# A nanobody against Polaribacter RNA polymerase subunit sigma-24

Target, sigma-24 or a domain of it: MQQQADSNNFYKELMYKIKSADEAAFAVLYDRLWHRMYTLAFSLLKNKDLSKDLVQEVFVDFWVRRLEIENSNIEAYLIKATRFRVYKELRDDKFKKINIDFIDSLKAPHTNGVLEELQLKETETLIEKAINNLPKKRKQVFTLSRFTLLNNLEISQKLGISKRTVETQISLAIRSIKSEINY

Starting nanobody (VHH): QVQLVESGGGVVQPGRSLRLSCAASGSISDFHAIGWYRQAPGKQRELVASIYPNINLKNYADSVKGRFTISRDNSKNTMYLQMNSLKPEDTAVYYCYAGEFRSDSSGDGEFYDYWGQGTQVTVSS

Modelled complex:
């Protein structure tokens, strides 16, 4: 019963020391949370080096900005920061895959080599503009669907809308994007 | 499988300096933590100084702050402990340490500790 209160006091005392530039306290925090944060990142990224780099970046950012952070639960803060950085990484990769799928669906005439590469880059630019032209709510739903690991139920819960509405918004977003790039 | 080799220990008078070196068989920038521990007779092994290479963080025991400086040369895979203003209570066997984080194919990870053989530092008049 006292163990959770003792754990909260431990991290609060660490944060107090860390804000005073106590490098030993930061080392304790780093050693204590490294494995858990790495495991979280790797479970989603499946890439050892990227996961190590991401966790490293989270800790460095935390240290640099320690005086700006007012959250007394630094354990939860660092876990959330790790998860957020993982989702950003997955979003960027998923977005590139969506662009490739849309390009394949265009059936555009192709020339060899360098010209195909230039047409691909132009198509990617058109896709990005089409996404940016989506109505605000539709863009939000589409972005969550394509750039996070959230399923439609989780998106519906996050945004406070029905699952059916999520499905409709995604479908309408895809149609709008295809219409703009086929033009 | 990682080998750590210390050098630089010896007998010195109080107030003098020594520099310890530790050569690693692998890249020291790849370790989670590297550093120096010491063990005096009848006492537990204790941290003296450490570097966390990925975040470039240095950490010192209170008893050596301002007197000892840890450093590294990544091109030589070597770390150093400059020990100034030595006191009799610094007398100990000094061990080079490296901690490696390894993950298996499933993504589970473990820390592995590597230790040098130790080098004696004696501060006596």

Numbering is sequential along each chain and follows no antibody scheme. The site is a helical surface. Nanobody CDR1 and CDR2 meet the region around target Phe26, Tyr30 and Asp31, while CDR3 lies along target Trp34, His35 and Tyr38.

All structures and binding changes here come from a prediction model's assessment of each interface, and none is measured. Each mutant is built on the baseline, the best design so far. Residues belong to the nanobody unless marked as the target's.

## Lys58→Arg and Gly107→Arg

With Lys58→Arg and Gly107→Arg, predicted binding drops sharply. In the baseline, Lys58 grazes target Glu23, and Gly107 grazes target Tyr38 and Phe42. The mutant cannot be placed reliably. Arginine may crowd a spot that suits glycine, though either mutation could be responsible. Neither is kept.

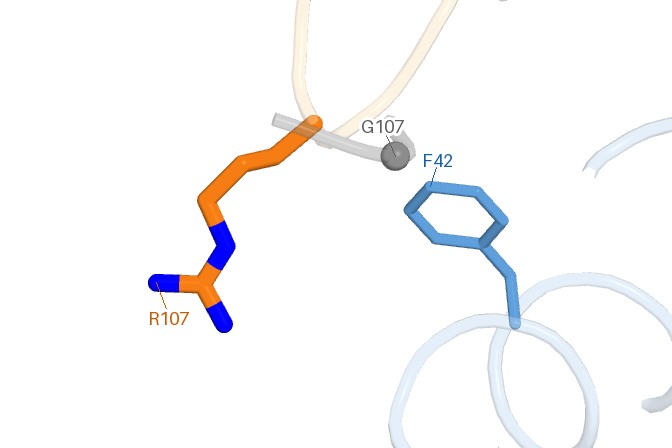
Gly107→Arg near target Phe42, overlaid on the baseline pose, with the old residue gray, the new one orange and the target blue. Here and below, any dashes link polar atoms that lie close in one sampled model; the description keeps to bonds found in a majority of the models.

## Ile55→Phe and Phe101→Gln

The predicted affinity with Ile55→Phe and Phe101→Gln trails the baseline's by far. Ile55 nestles against target Phe26, Tyr30 and Val60, and Phe101 against target Trp34, His35 and Tyr38. No dependable pose emerges. A rigid ring may overfill the first patch, while a polar amide probably covers the second poorly. The baseline stands.

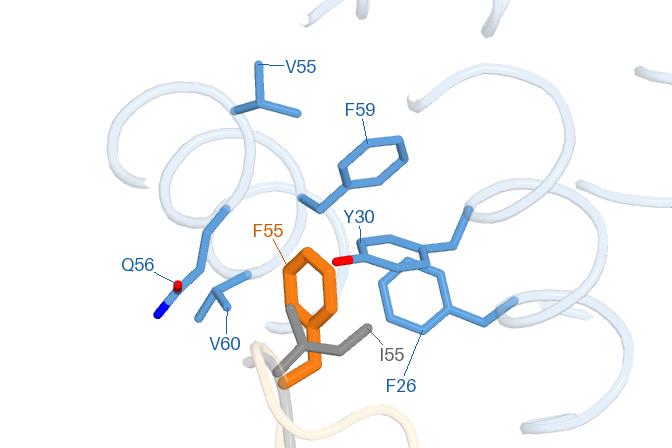
Ile55→Phe overlaid on the baseline pose, among target Phe26, Tyr30 and Val60.

## Ser103→Asn and Gly107→Asp

The Ser103→Asn, Gly107→Asp mutant is expected to bind much less avidly than the baseline. Ser103 hydrogen-bonds to target Tyr38 and makes a backbone hydrogen bond with target Lys48. The mutant's placement is uncertain, so we cannot tell whether asparagine preserves these bonds. Losing glycine's flexibility at 107 may also matter. Both mutations are dropped.

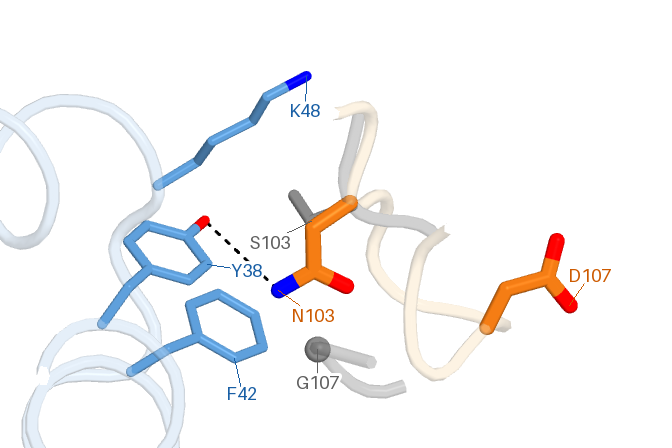
Ser103→Asn and Gly107→Asp beside target Tyr38, Phe42 and Lys48.

## Ile55→Leu and Ser103→Pro

Set against the baseline, the Ile55→Leu, Ser103→Pro mutant is a far weaker predicted binder, again without a trustworthy pose. Leucine keeps isoleucine's hydrophobicity but branches differently. Proline removes the hydroxyl that could bond to target Tyr38 and constrains the backbone near target Lys48. Either could explain the loss, and the baseline is retained.

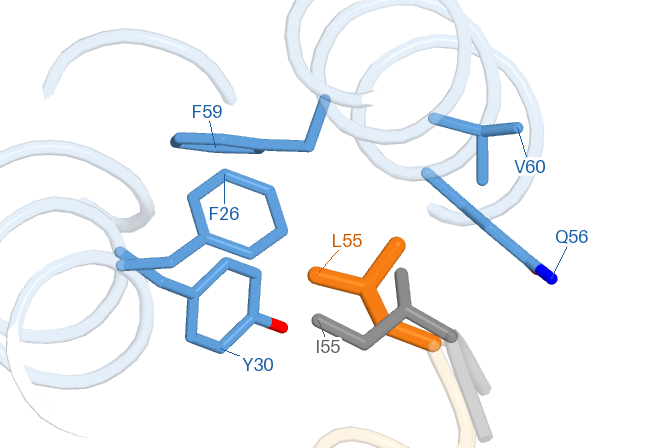
Ile55→Leu among target Phe26, Tyr30 and Val60.

## Ser103→Asp and Ser105→Gly

For the Ser103→Asp, Ser105→Gly mutant, modelled binding improves. Asp103 keeps the hydrogen bond and close contact with target Tyr38, although the backbone bond to target Lys48 is absent from this model. Gly105 brushes target Phe42, where serine had no consistent contact. A carboxylate is a good acceptor for a tyrosine hydroxyl, and glycine may help the loop settle. The pair becomes the baseline.

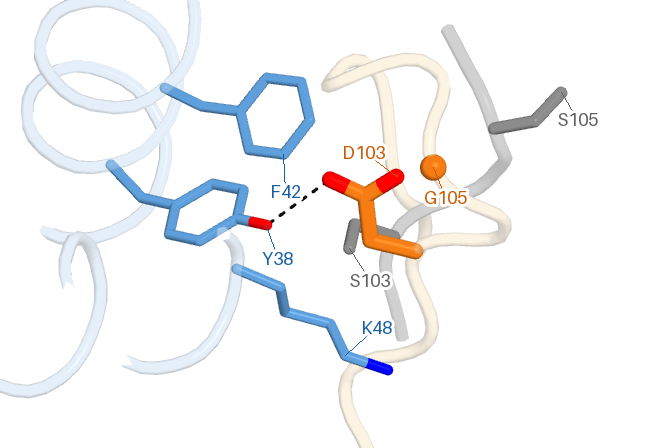
Ser103→Asp and Ser105→Gly with target Tyr38, Phe42 and Lys48.

## Tyr52→Arg and Gly99→Lys

With Tyr52→Arg and Gly99→Lys, predicted binding goes up. Arg52 still lies against target Ala27 and Tyr30, and replaces tyrosine's hydrogen bond to target Asp31 with a salt bridge. Position 99 has no consistent target contact before or after. The new charge pair is the natural explanation, but an indirect contribution from Lys99 remains possible. Both are carried forward.

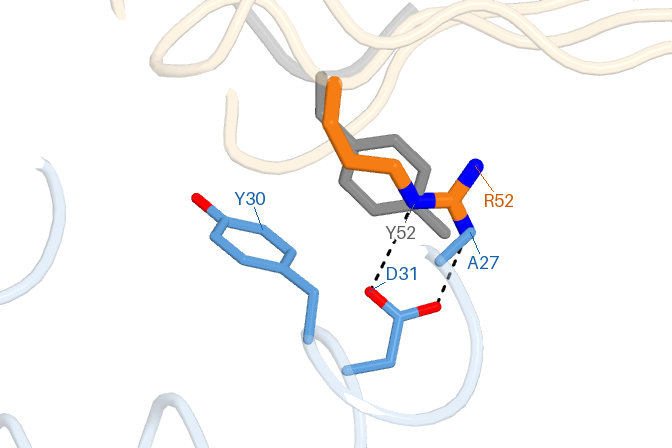
Tyr52→Arg beside target Ala27, Tyr30 and Asp31.

## Ile55→Gln and Phe101→Met

The computed affinity with Ile55→Gln and Phe101→Met falls far below the baseline's, and the binding mode is unresolved. Glutamine would bring a polar group to target Phe26 and Val60. Methionine is hydrophobic but lacks the flat ring with which Phe101 meets target Trp34, His35, Tyr38 and, in this baseline, Lys52. Both patches may depend on shape as well as hydrophobicity. Neither mutation is adopted.

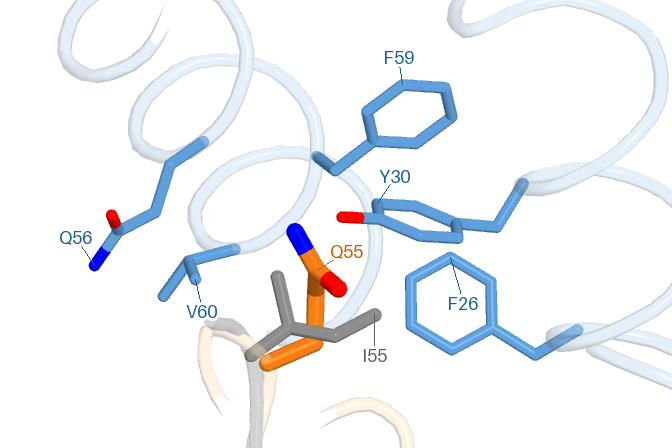
Ile55→Gln overlaid on the baseline pose, near target Phe26, Tyr30 and Val60.

## Asp103→Ser and Gly105→Ser

The Asp103→Ser, Gly105→Ser mutant is expected to bind much less avidly than the baseline. In that baseline, Asp103 hydrogen-bonds to target Tyr38, rests against target Tyr38 and Lys48, and makes a backbone bond with the lysine. Ser103 retains only the backbone bond, and Phe101 loses target Lys52. Position 105 skims target Phe42 either way.

This reversal supports the Asp103–Gly105 pair without separating its members, and the pair stays.

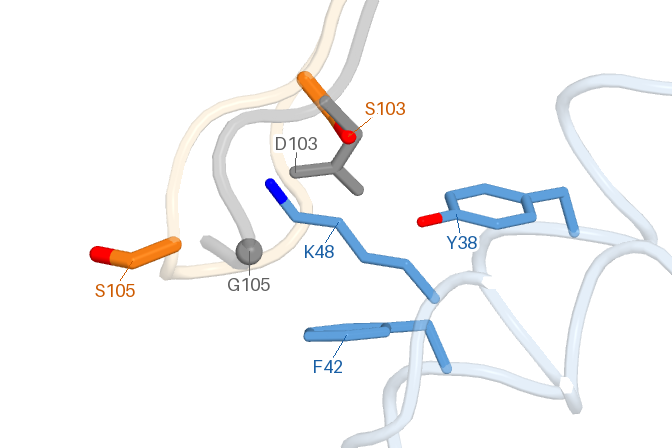
Asp103→Ser and Gly105→Ser near target Tyr38, Phe42 and Lys48.

## Asn54→Gly and Phe111→Tyr

Compared with the baseline, the Asn54→Gly, Phe111→Tyr mutant is a stronger predicted binder. Asn54 leaned on target Gln56 and made a backbone hydrogen bond with it, whereas Gly54 only grazes target Tyr30 and Gln56. Tyr111 keeps phenylalanine's contact with target His35 but gives up target Trp34, and Phe101 loses target Lys52.

These losses do not explain the gain, though glycine may let CDR2 adopt a more comfortable turn. This is the new baseline.

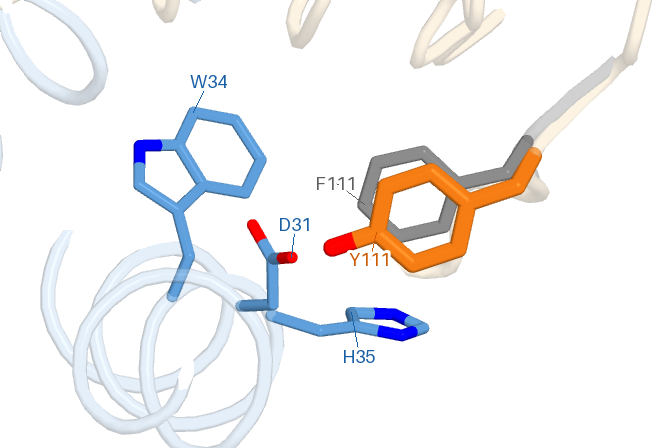
Phe111→Tyr near target Asp31, Trp34 and His35.

## Gly54→Pro and Leu57→Met

With Gly54→Pro and Leu57→Met, computed binding deteriorates. Pro54 presses against target Tyr30 and Gln56 and restores the backbone bond to the latter. Met57 keeps target Glu23 and Phe26 but trades target Ala27 for Trp63. Lys58 gains a backbone bond with target Glu23.

However, Ile55 loses target Gln56 and Val60, and Asn59 loses target Glu23. The added contacts seem not to compensate for disturbing their neighbors. The baseline is unchanged.

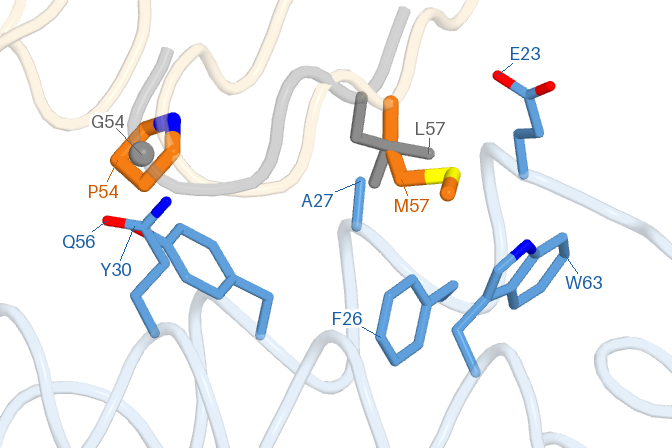
Gly54→Pro and Leu57→Met with target Glu23, Phe26, Tyr30, Gln56 and Trp63.

## Ile55→Tyr and Ser106→Ile

Under Ile55→Tyr and Ser106→Ile, predicted binding goes down steeply, and no credible pose is found. Tyrosine may be too bulky for the space Ile55 fills among target Phe26, Tyr30, Gln56 and Val60. Ser106 only brushes target Phe42, but a branched hydrophobe there could also alter CDR3. Both mutations are set aside.

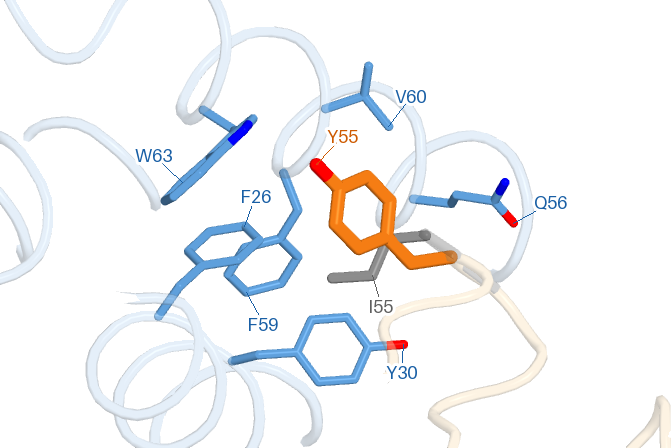
Ile55→Tyr among target Phe26, Tyr30, Gln56 and Val60.

## Leu57→Tyr and Gly107→Pro

The modelled affinity with Leu57→Tyr and Gly107→Pro lags far behind the baseline's. Tyr57 keeps target Glu23 and Ala27 and hydrogen-bonds to the backbone of target Ala24, but leaves target Phe26. Gly54 gains a backbone bond with target Gln56, while Ile55 loses target Gln56 and Val60, and Asn59 loses target Glu23.

In this baseline Gly107 makes a backbone hydrogen bond with target Thr39, whereas the constrained Pro107 has no lasting contact. Either loop could account for the decline, and neither mutation is kept.

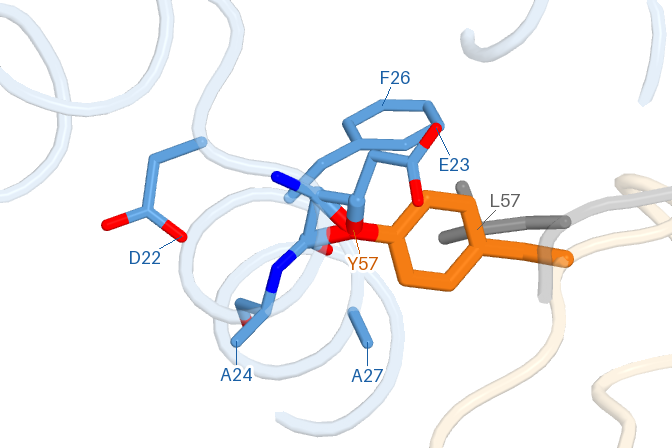
Leu57→Tyr beside target Glu23, Ala24, Phe26 and Ala27.

## Phe101→Tyr and Tyr111→Ser

The Phe101→Tyr, Tyr111→Ser mutant is predicted to bind less avidly than the baseline. Tyr101 holds on to target Trp34 but loses target His35 and Tyr38. Ser111, probably too short, also leaves target His35. Gly107 gains a backbone bond with that histidine, which apparently cannot replace the lost ring contacts. The baseline holds.

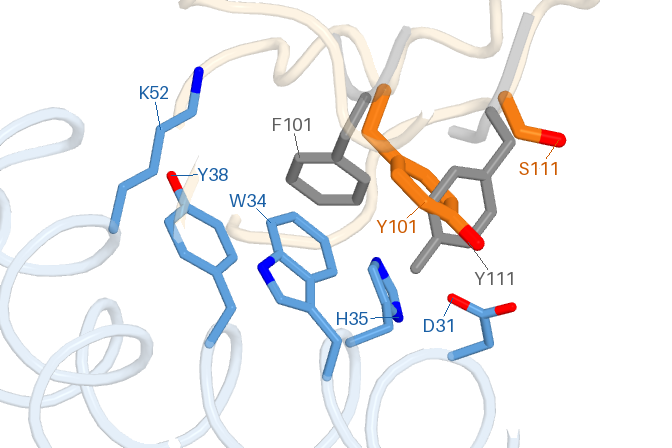
Phe101→Tyr and Tyr111→Ser near target Trp34, His35 and Tyr38.

## Gly107→Thr and Tyr111→Ile

Next to the baseline, the Gly107→Thr, Tyr111→Ile mutant is a much weaker predicted binder. Neither new residue contacts the target consistently, so the bond to target Thr39 and the contact with target His35 disappear. Asn59, over in CDR2, also loses target Glu23 and Ala24, suggesting a wider shift in the pose. Both mutations are discarded.

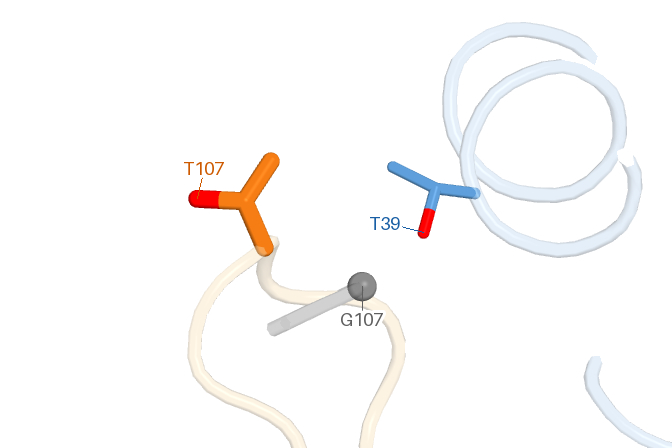
Gly107→Thr near target Thr39, with the baseline nanobody overlaid on the mutant's pose.

## Arg52→Asn and Gly54→Leu

For the Arg52→Asn, Gly54→Leu mutant, modelled binding deteriorates greatly, and its position on the target is uncertain. Short, neutral asparagine cannot form a salt bridge with target Asp31. Leucine adds bulk near target Tyr30 and Gln56 and may strain the turn. Their effects cannot be separated, and the baseline remains.

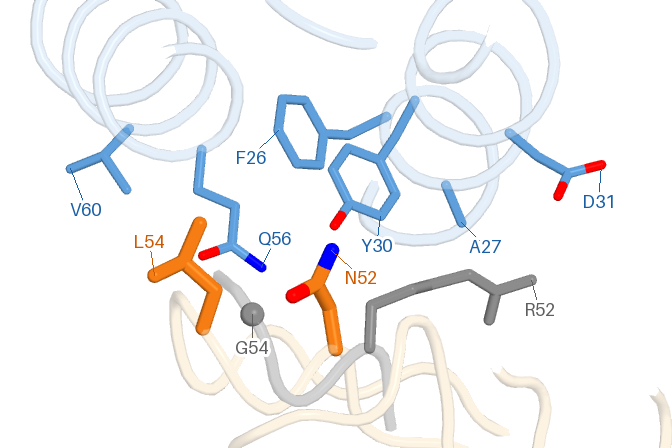
Arg52→Asn and Gly54→Leu near target Tyr30, Asp31 and Gln56.

## What this target asks of a binder

The best design carries Tyr52→Arg, Asn54→Gly, Gly99→Lys, Ser103→Asp, Ser105→Gly and Phe111→Tyr. It is predicted to bind far better than the starting nanobody, with a confidently modelled interface.

Final sequence: QVQLVESGGGVVQPGRSLRLSCAASGSISDFHAIGWYRQAPGKQRELVASIRPGINLKNYADSVKGRFTISRDNSKNTMYLQMNSLKPEDTAVYYCYAKEFRDDGSGDGEYYDYWGQGTQVTVSS

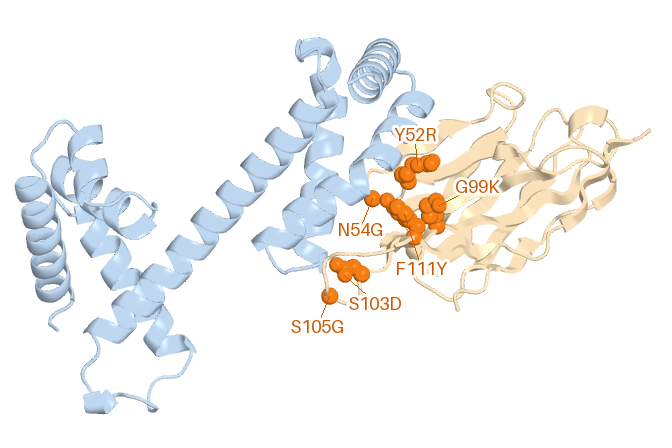
The final complex, with the target pale blue, the nanobody pale orange and the side chains that differ from the start as orange spheres.

Because the mutations come in pairs, preferences at single positions are inferences. Around target Asp31, the predictions favor a long, positive side chain at 52, alongside His32, which hydrogen-bonds to that aspartate and rests against target Tyr30 and Trp34. They favor the aliphatic Ile55 and Leu57 over target Phe26, with Ile55 reaching target Val60, and Asn59 beside target Glu23 and Ala24.

In CDR3, they favor phenylalanine at 101 against target Trp34, His35 and Tyr38, an aromatic ring at 111 against target His35, and aspartate at 103 by target Tyr38 and Lys48. Glycine appears to suit 54, 105 and 107, and the backbones of Gly107 and Gly109 bond to target Thr39 and His35, respectively.

The predictions argue against replacing Ile55, Phe101 or Gly107, since every mutant that does so fares worse. They also argue against removing the charge at 52 or 103, or adding hydrogen bonds at the expense of the hydrophobic packing around target Phe26 and Val60.